# Substitutions in a minibinder against a protein adenylyltransferase

The target is a protein adenylyltransferase from Enterobacteriaceae, or possibly one domain of it.

Target sequence: MNLYLGDTPFCHFARIEEEGNALMQALEQEDYLNGLPREIFIERLSWFYGEINVLHPFRLGNGLTQRIFFEQLAIHAGYLLDWRDVDPAGWSAACQQSAMGDPAPLVAIFRKVVSEARESE

Starting binder sequence: SAEELIQSAIRALQRFKAEAIKFRRELQEHPENRTKQQAIEELGGFLLIFMYAAFLSMPAAKEGRSKKGQREVQRIADEIKQIMQETLEEILAQ

In silico complex, binder last:
């Protein structure tokens, strides 16, 4: 989606839309993370989450949108995300480290957040 | 199930819509609380709504036994897009 001023794409949002679309194409190529063992799912989920954060360099205060999207992605792939015990300061620091090229702290948080869905036995 | 995923998406979109309306109202009622730059940056977070359109392309969502549910998802997403477009225009008109 892009926002417009008249018939001219608003420049900041046009760049976000282009890069967001590229990320969604990459997600589609990875079959929406289906069929992945838990540890691989965690690594790829963390990567996509971190890349979306880079599109919003000022952390516009609305991580809810991203969390809801990735919750639905996870459910589709057979996993649940439980954010209730995530420390906000630790989360912010992990996202900053991921943006600087070190995803390990963010992966560690997602390892605690991800569990197997219990849709069926 | 595909129906459960569609209903969950509908509920998530309704929450996004409520947040978008709240943000728009906040800007209208308290224009002094943010610069234009700050308001535009906060609005940017709602651009992730197009990512829900990609989610609906997922195989489980496409299994959709209810084309009615898929149309409802699209309808709510379109409403959110309109709210965001109007909000941007209001920010820029200030």
């Amino acid at each position: 989606m892009n926002l417009y001023l008249g018939d001219t794409p608003f420049c900041h949002f046009a760049r976000i839309e282009e890069e967001g679309n590229a990320l969604m194409q990459a997600l589609e190529q990875e079959d929406y993370l289906n069929g992945l063992p838990r540890e691989i799912f965690i690594e790829r989920l963390s990567w996509f989450y971190g890349e979306i954060n880079v599109l919003h360099p000022f952390r516009l205060g609305n991580g809810l949108t991203q969390r809801i999207f990735f919750e639905q992605l996870a459910i589709h792939a057979g996993y649940l995300l439980d954010w209730r015990d995530v420390d906000p300061a630790g989360w912010s620091a992990a996202c900053q480290q991921s943006a600087m090229g070190d995803p390990a702290p963010l992966v560690a948080i997602f390892r605690k957040v991800v569990s197997e869905a219990r849709e069926s036995e | 199930s595909a129906e459960e995923l569609i209903q969950s998406a509908i509920r998530a979109l309704q929450r996004f819509k409520a947040e978008a309306i709240k943000f728009r109202r906040e800007l209208q009622e308290h224009p002094e609380n943010r610069t234009k730059q700050q308001a535009i940056e906060e609005l940017g977070g709602f651009l992730l709504i197009f990512m829900y359109a990609a989610f609906l392309s997922m195989p489980a969502a496409k299994e959709g036994r209810s084309k009615k549910g898929q149309r409802e998802v699209q309808r709510i997403a379109d409403e959110i897009k309109q709210i965001m477009q109007e909000t941007l225009e209001e920010i820029l008109a200030q």

All structures and effects on binding described here are computed, and none has been measured.

1. M58F replaces a methionine in the binder's second helix with phenylalanine. The starting design has no reliable placement on the target, so no contacts can be assigned to Met58. The substitution is predicted to leave binding about the same. The variant's placement is also uncertain, giving no structural explanation, and the starting sequence remains the working design.

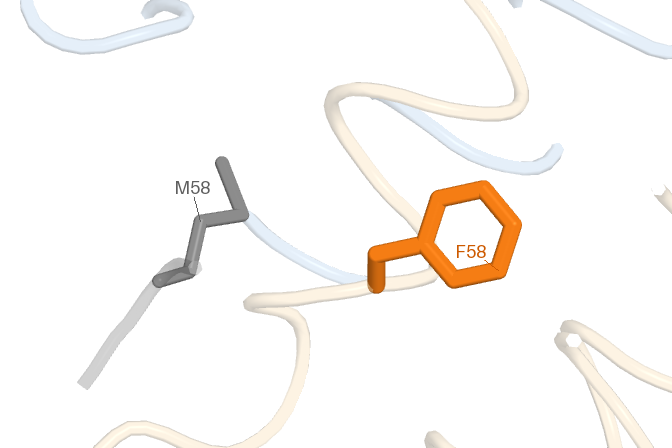
M58F, with the earlier binder laid onto the variant's pose, the old side chain in gray and the new in orange; target residues, blue in close-ups, are too distant to appear here. These views use one predicted model apiece and draw its polar contacts as dashes; the discussion ignores those that don't recur across predictions.

2. F55A trims a phenylalanine in helix 2, whose contacts are likewise unknown, to alanine. This is predicted to improve binding. The binder now takes a defined position, with Ala55 just grazing target Met24, which suggests that the ring was too bulky to let the helix settle there. F55A is carried forward.

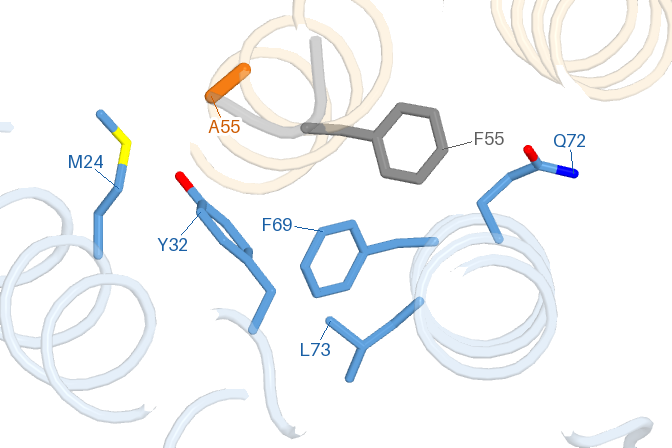
F55A among target Met24, Tyr32, Phe69, Gln72 and Leu73.

3. F50R puts arginine in place of Phe50, a helix 2 residue with no consistent target contact. The variant is expected to be a weaker binder and is set aside. Its position on the target becomes uncertain. Contacts do not explain the loss, though a charged group may be poorly accommodated on this largely nonpolar stretch of helix.

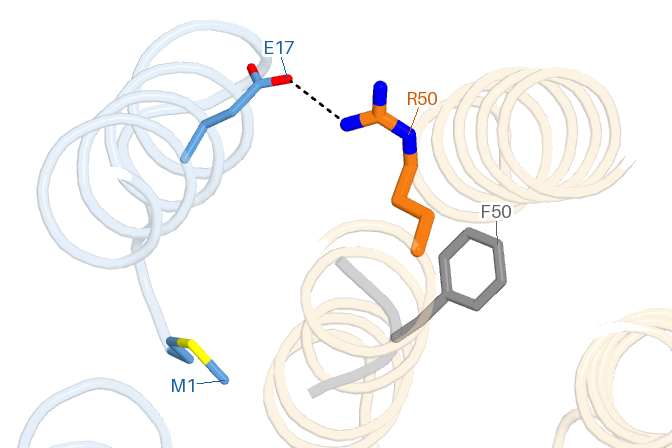
F50R with target Met1 and Glu17.

4. I40Y exchanges Ile40 of helix 2, which rests against target Phe13, for tyrosine. The substitution is predicted to destabilize the complex, and no dependable binding arrangement emerges. A large ring with a polar hydroxyl may fit poorly where a compact aliphatic side chain sat. The working design keeps Ile40.

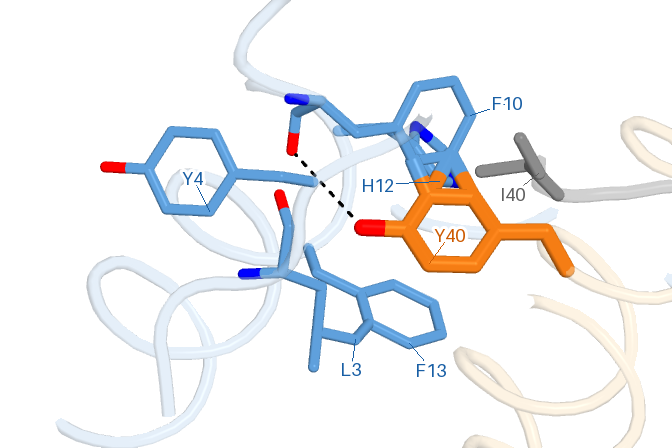
I40Y near target Leu3, Tyr4, Phe10, His12 and Phe13.

5. A60G removes the methyl group of Ala60, which lies in helix 2 and brushes target His76. This is predicted to impair binding, and the variant cannot be placed with confidence. Since the original contact is so slight, a likely cause is glycine's flexibility, which makes a helix more costly to form. Ala60 stays.

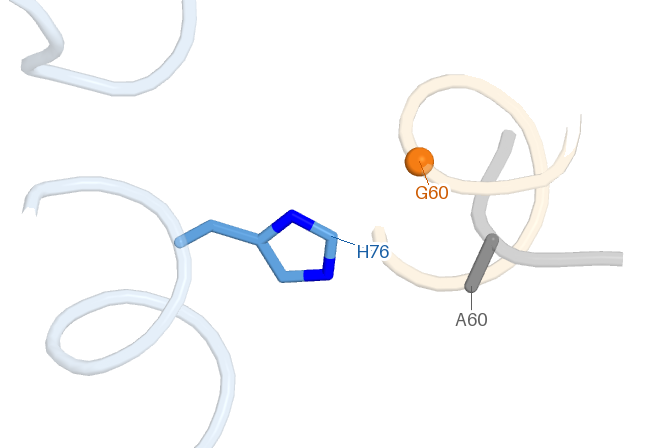
A60G beside target His76.

6. R15V introduces valine in helix 1, where Arg15 lies against target Ile68 and forms a salt bridge with target Glu71. A weaker binder is expected, so the arginine is retained. The variant has no well-defined pose, probably because a short, uncharged valine can neither pair with the glutamate nor match arginine's reach across the target surface.

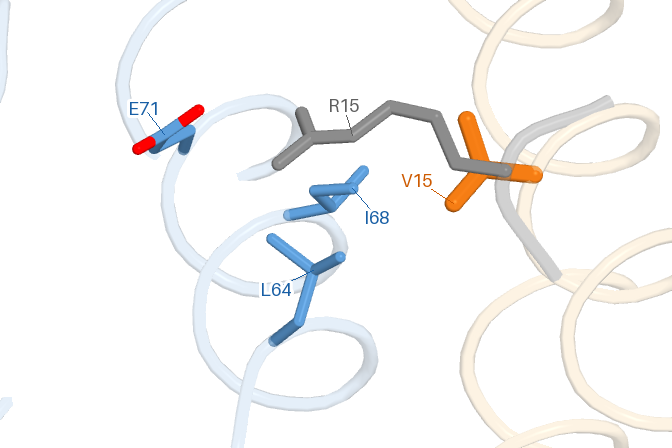
R15V with target Leu64, Ile68 and Glu71.

7. L88P places proline in helix 3, where Leu88 contacts target Leu3 and Phe10. It is predicted to destabilize the complex severely and is dropped. The binder's location is no longer clear. Proline lacks the amide hydrogen needed for helical hydrogen bonding, so it probably distorts the helix as well as removing a hydrophobic contact.

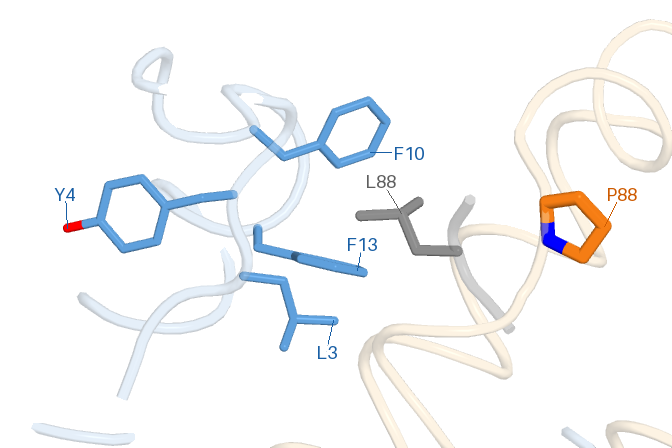
L88P, with the variant laid onto the earlier design's pose, near target Leu3, Tyr4, Phe10 and Phe13.

8. I40V shortens binder Ile40, the neighbor of target Phe13, by one carbon. Predicted binding is essentially unchanged. Val40 leans on target Phe10 and His12, so a smaller branched side chain appears to find comparable packing within the same aromatic cluster. The substitution is not adopted.

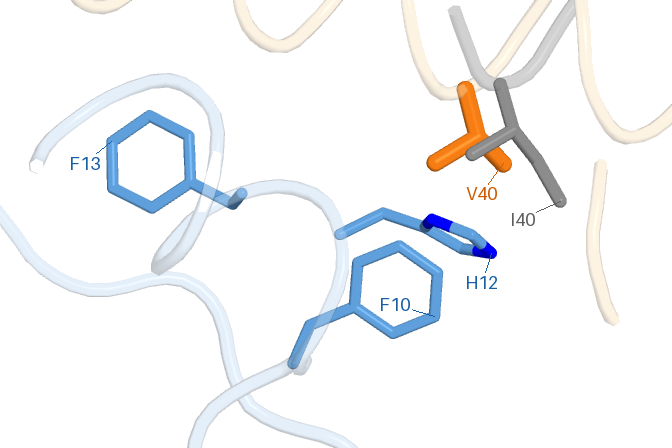
I40V with target Phe10, His12 and Phe13.

9. A12L enlarges Ala12, a helix 1 residue that sits against target Gln72. Leucine here is predicted to impair binding, and it leaves the binder without a trustworthy pose. An alanine in direct contact often marks a close approach between helices, where a longer side chain could push them apart. Ala12 is kept.

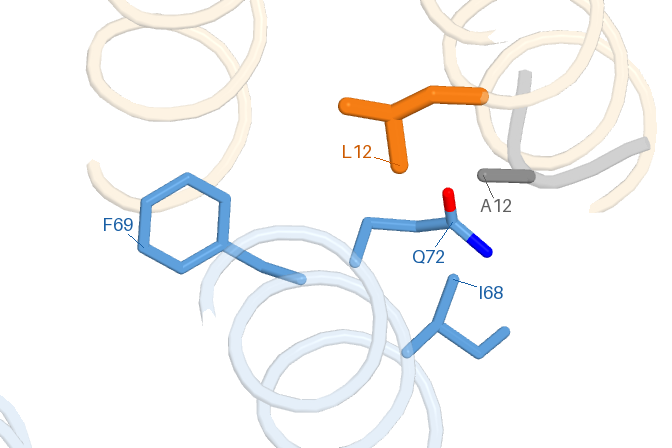
A12L near target Ile68, Phe69 and Gln72.

10. Y52L swaps a helix 2 tyrosine for leucine. Tyr52 hydrogen bonds to the backbone of target Gly20 and contacts that residue along with target Met24, Ile52 and Phe69. The variant is expected to be a much stronger binder. Leu52 nestles among target Leu23, Met24 and Phe69. Nearby, binder Ile49 gains contact with target Ile52 and binder Met51 with target Glu17 and Gly20, while binder Leu48 leaves Gly20. The smaller, wholly nonpolar side chain probably lets the helix seat better, outweighing the lost hydrogen bond. Y52L joins F55A in the working design.

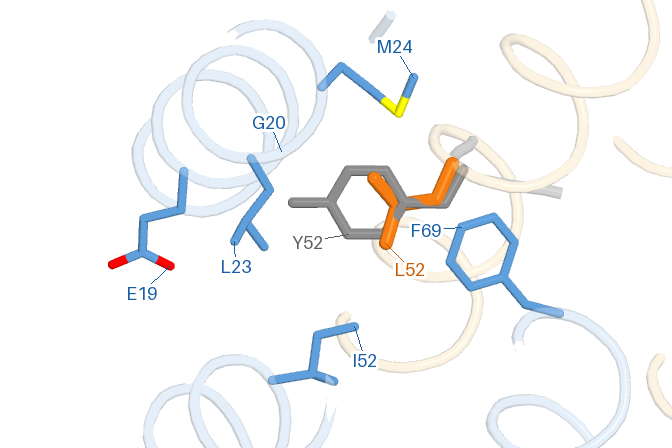
Y52L among target Glu19, Gly20, Leu23, Met24, Ile52 and Phe69.

11. F46H changes Phe46 of helix 2, whose ring lies against target Thr65, to histidine. This is predicted to destabilize the complex. His46 hydrogen bonds to that threonine and binder Leu88 gains contact with target Phe13, but binder Glu19 loses touch with Thr65. The new bond may not repay the cost of taking a polar ring out of water and giving up nonpolar packing. Phe46 remains.

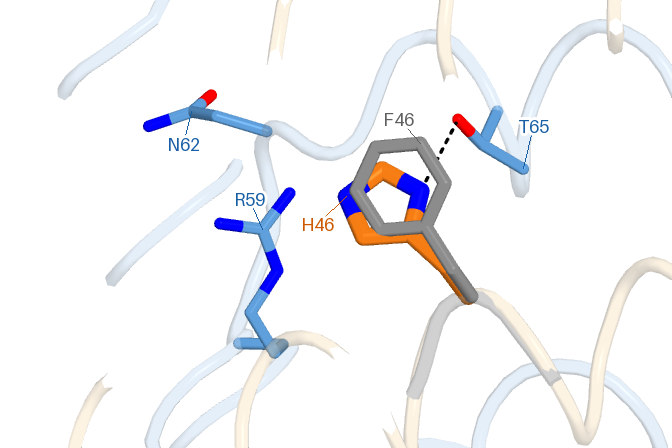
F46H with target Arg59, Asn62 and Thr65.

12. P59H substitutes histidine for Pro59, which lies in helix 2 and makes no persistent contact with the target. The substitution is predicted to improve binding greatly. His59 rests against target Tyr32, and contacts form along the helix: binder Leu47 meets target Ile16, binder Met51 meets target Met24, and binder Glu63 hydrogen bonds to target His76. Both the new ring contact and a more regular helix without proline may contribute, and this variant cannot separate the two. P59H is added to the working design.

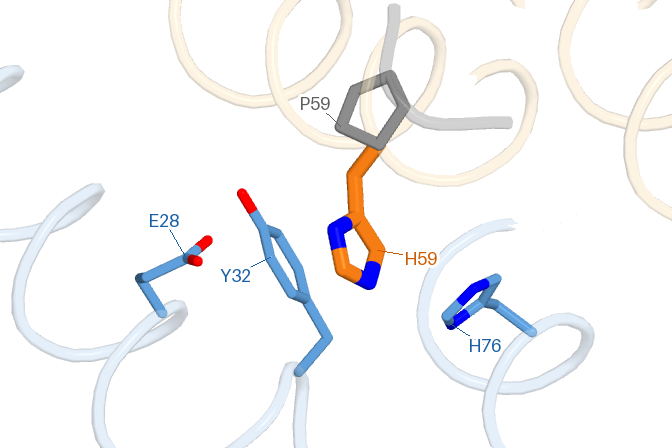
P59H near target Glu28, Tyr32 and His76.

13. Q85A cuts back Gln85 in helix 3, which touches target Tyr4 and hydrogen bonds to its backbone. The complex is predicted to be about as stable as before. Ala85 only skims target Leu3, while binder Met51 picks up target Asn21 and binder Phe16 loses target Phe69. The glutamine's bond may be worth little because water can replace it. The working design is unchanged.

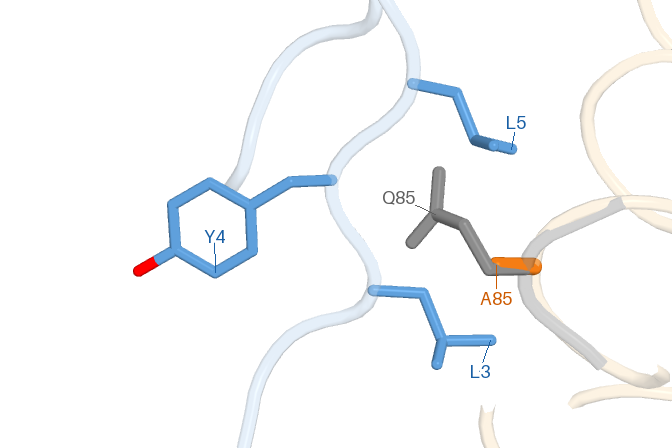
Q85A with target Leu3, Tyr4 and Leu5.

14. N33A converts Asn33, a binder loop residue with no lasting target contact, to alanine. The variant is expected to bind about equally well and is not carried forward. Ala33 does not engage the target either, which probably explains the indifference. Binder Phe16 loses its contacts with target Ile68 and Phe69 at no evident net cost.

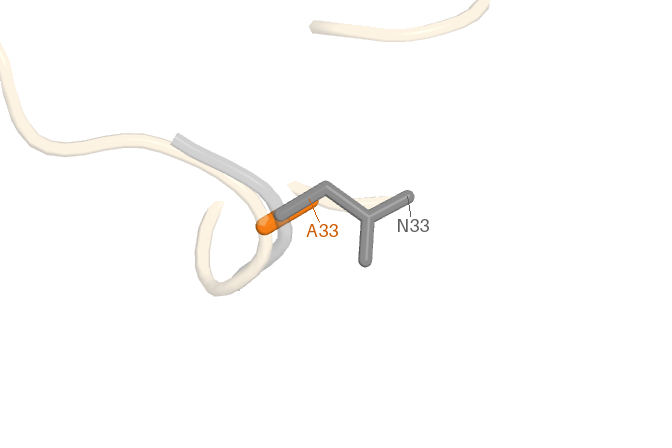
N33A, with no target residue near enough to be drawn.

15. E42L puts leucine at Glu42 of helix 2, which makes only glancing contact with target Leu60. No appreciable change in binding is predicted. Leu42 lies against target Leu60 and Gly61 and makes a backbone hydrogen bond to target Asn62. However, binder Phe16 parts from target Ile68 and Phe69, and binder Leu88 from target Phe13, so gains and losses may cancel. Glu42 is retained.

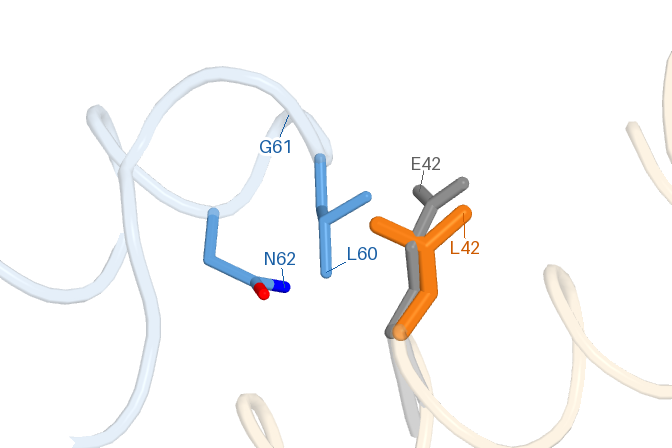
E42L beside target Leu60, Gly61 and Asn62.

16. I40L moves the side-chain branch of binder Ile40, which in the current working design contacts target Phe10, His12 and Phe13. The predicted effect on binding is neutral, and isoleucine stays. Of those partners, Leu40 keeps only Phe10. Together with the valine and tyrosine variants, this suggests that the site needs a modest aliphatic side chain more than any exact set of contacts.

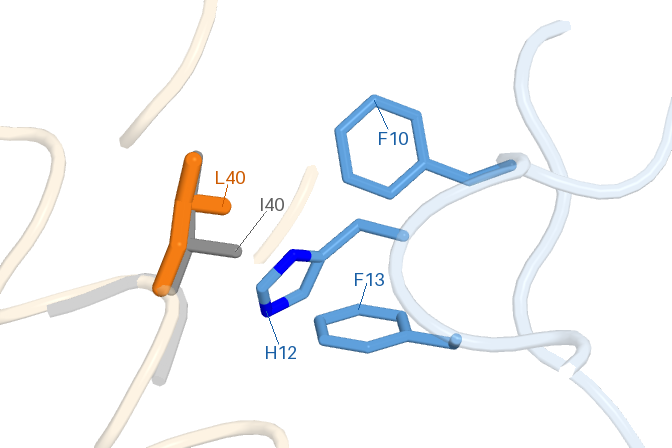
I40L with target Phe10, His12 and Phe13.

17. A60L lengthens binder Ala60, at the very edge of contact with target His76. A far weaker binder is expected. The leucine does press against His76, but elsewhere in helix 2, Ile40 loses target Phe10, Leu48 loses target Ile16, and Phe50 loses target Met1. The added bulk may lever the helix out of position. Alanine is kept, apparently offering a mix of small size and helix stability that neither leucine nor glycine supplies.

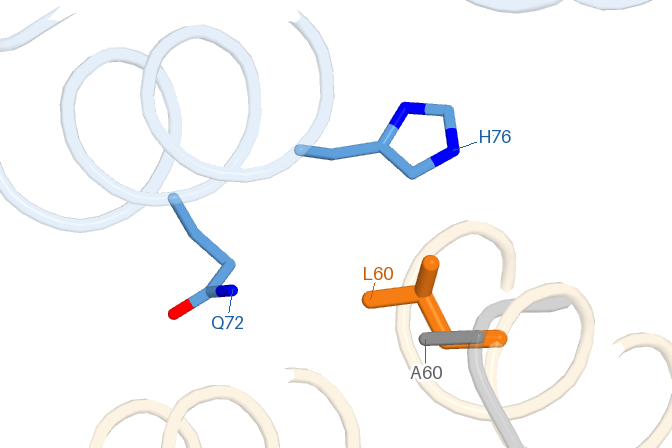
A60L near target Gln72 and His76.

18. L88Y brings tyrosine into helix 3, where Leu88 now touches target Leu3 and Phe13. It is predicted neither to stabilize nor to destabilize the complex appreciably. Tyr88 contacts target Phe10, His12 and Phe13 and hydrogen bonds to His12. Binder Leu48 gains target Ile52 and binder Met51 gains target Asn21, while binder Phe16 loses target Ile68 and Phe69 and binder Ile40 loses target Phe10. The site seems to have room for a ring, but through a roughly even trade of contacts. Leu88 remains.

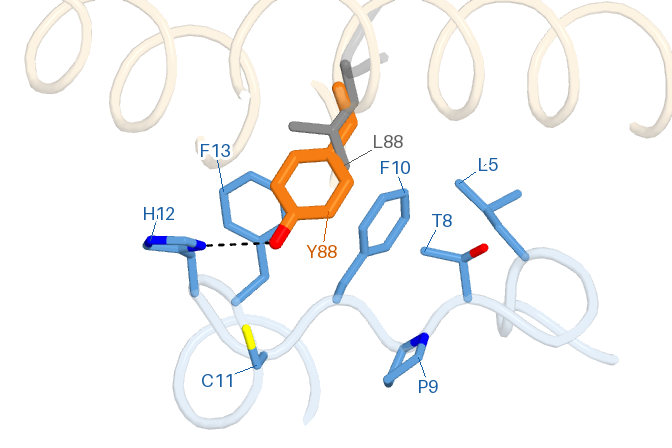
L88Y among target Leu5, Thr8, Pro9, Phe10, Cys11, His12 and Phe13.

19. Q85K replaces binder Gln85, the hydrogen-bonding partner of the target's Tyr4 backbone, with lysine. Binding is expected to stay much the same. Lys85 just reaches target Leu5. Binder Met51 gains target Asn21, and binder Ala54 and Ala77 gain target Met1, while binder Ile40, Leu88 and Leu92 lose target Phe10, Leu3 and Leu5, respectively. As with alanine, the result suggests that the glutamine's bond is dispensable. The substitution is not adopted.

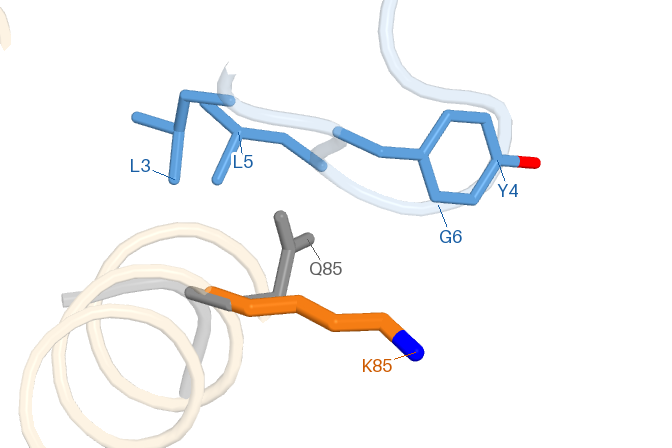
Q85K with target Leu3, Tyr4, Leu5 and Gly6.

The best design overall carries F55A, Y52L and P59H. It has a confidently modelled interface and is expected to be a much stronger binder than the starting design.

Final binder sequence: SAEELIQSAIRALQRFKAEAIKFRRELQEHPENRTKQQAIEELGGFLLIFMLAAALSMHAAKEGRSKKGQREVQRIADEIKQIMQETLEEILAQ

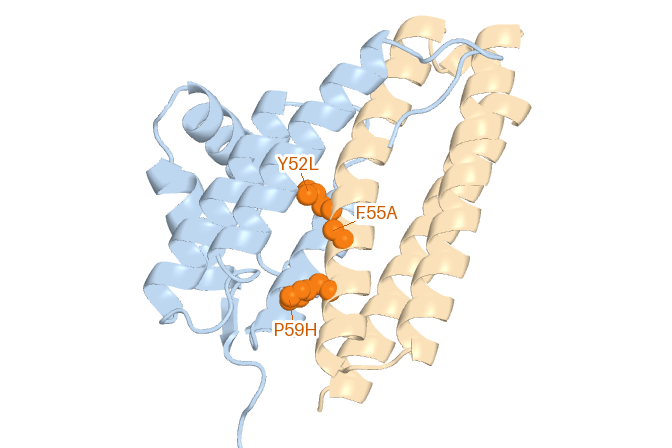
The final complex, with the target in pale blue, the binder in pale orange and the side chains that differ from the start as orange spheres.

Against this target, the predictions favor a regular, largely nonpolar second helix seated closely on the target's helices. Binder Leu47, Leu48, Ile49, Met51, Leu52 and Leu56 form the center of the modelled interface, covering target residues that include Ile16, Leu23, Met24, Ile52, Phe69 and Leu73. Among the side chains compared, leucine is preferred at binder position 52, a small alanine at 55 and 60, and histidine at 59, beside target Tyr32. Binder position 40 suits isoleucine, valine or leucine, and phenylalanine is favored over histidine at 46 and over arginine at 50.

On the flanking helices, the predictions favor alanine at binder position 12 and arginine at 15, paired with target Glu71. Binder position 88 accepts leucine or tyrosine, and positions 33, 42 and 85 tolerate the substitutions tried. The models disfavor proline or glycine at the helical sites tested, extra bulk where the two proteins approach closely, and polar groups that gain a hydrogen bond at the expense of nonpolar fit.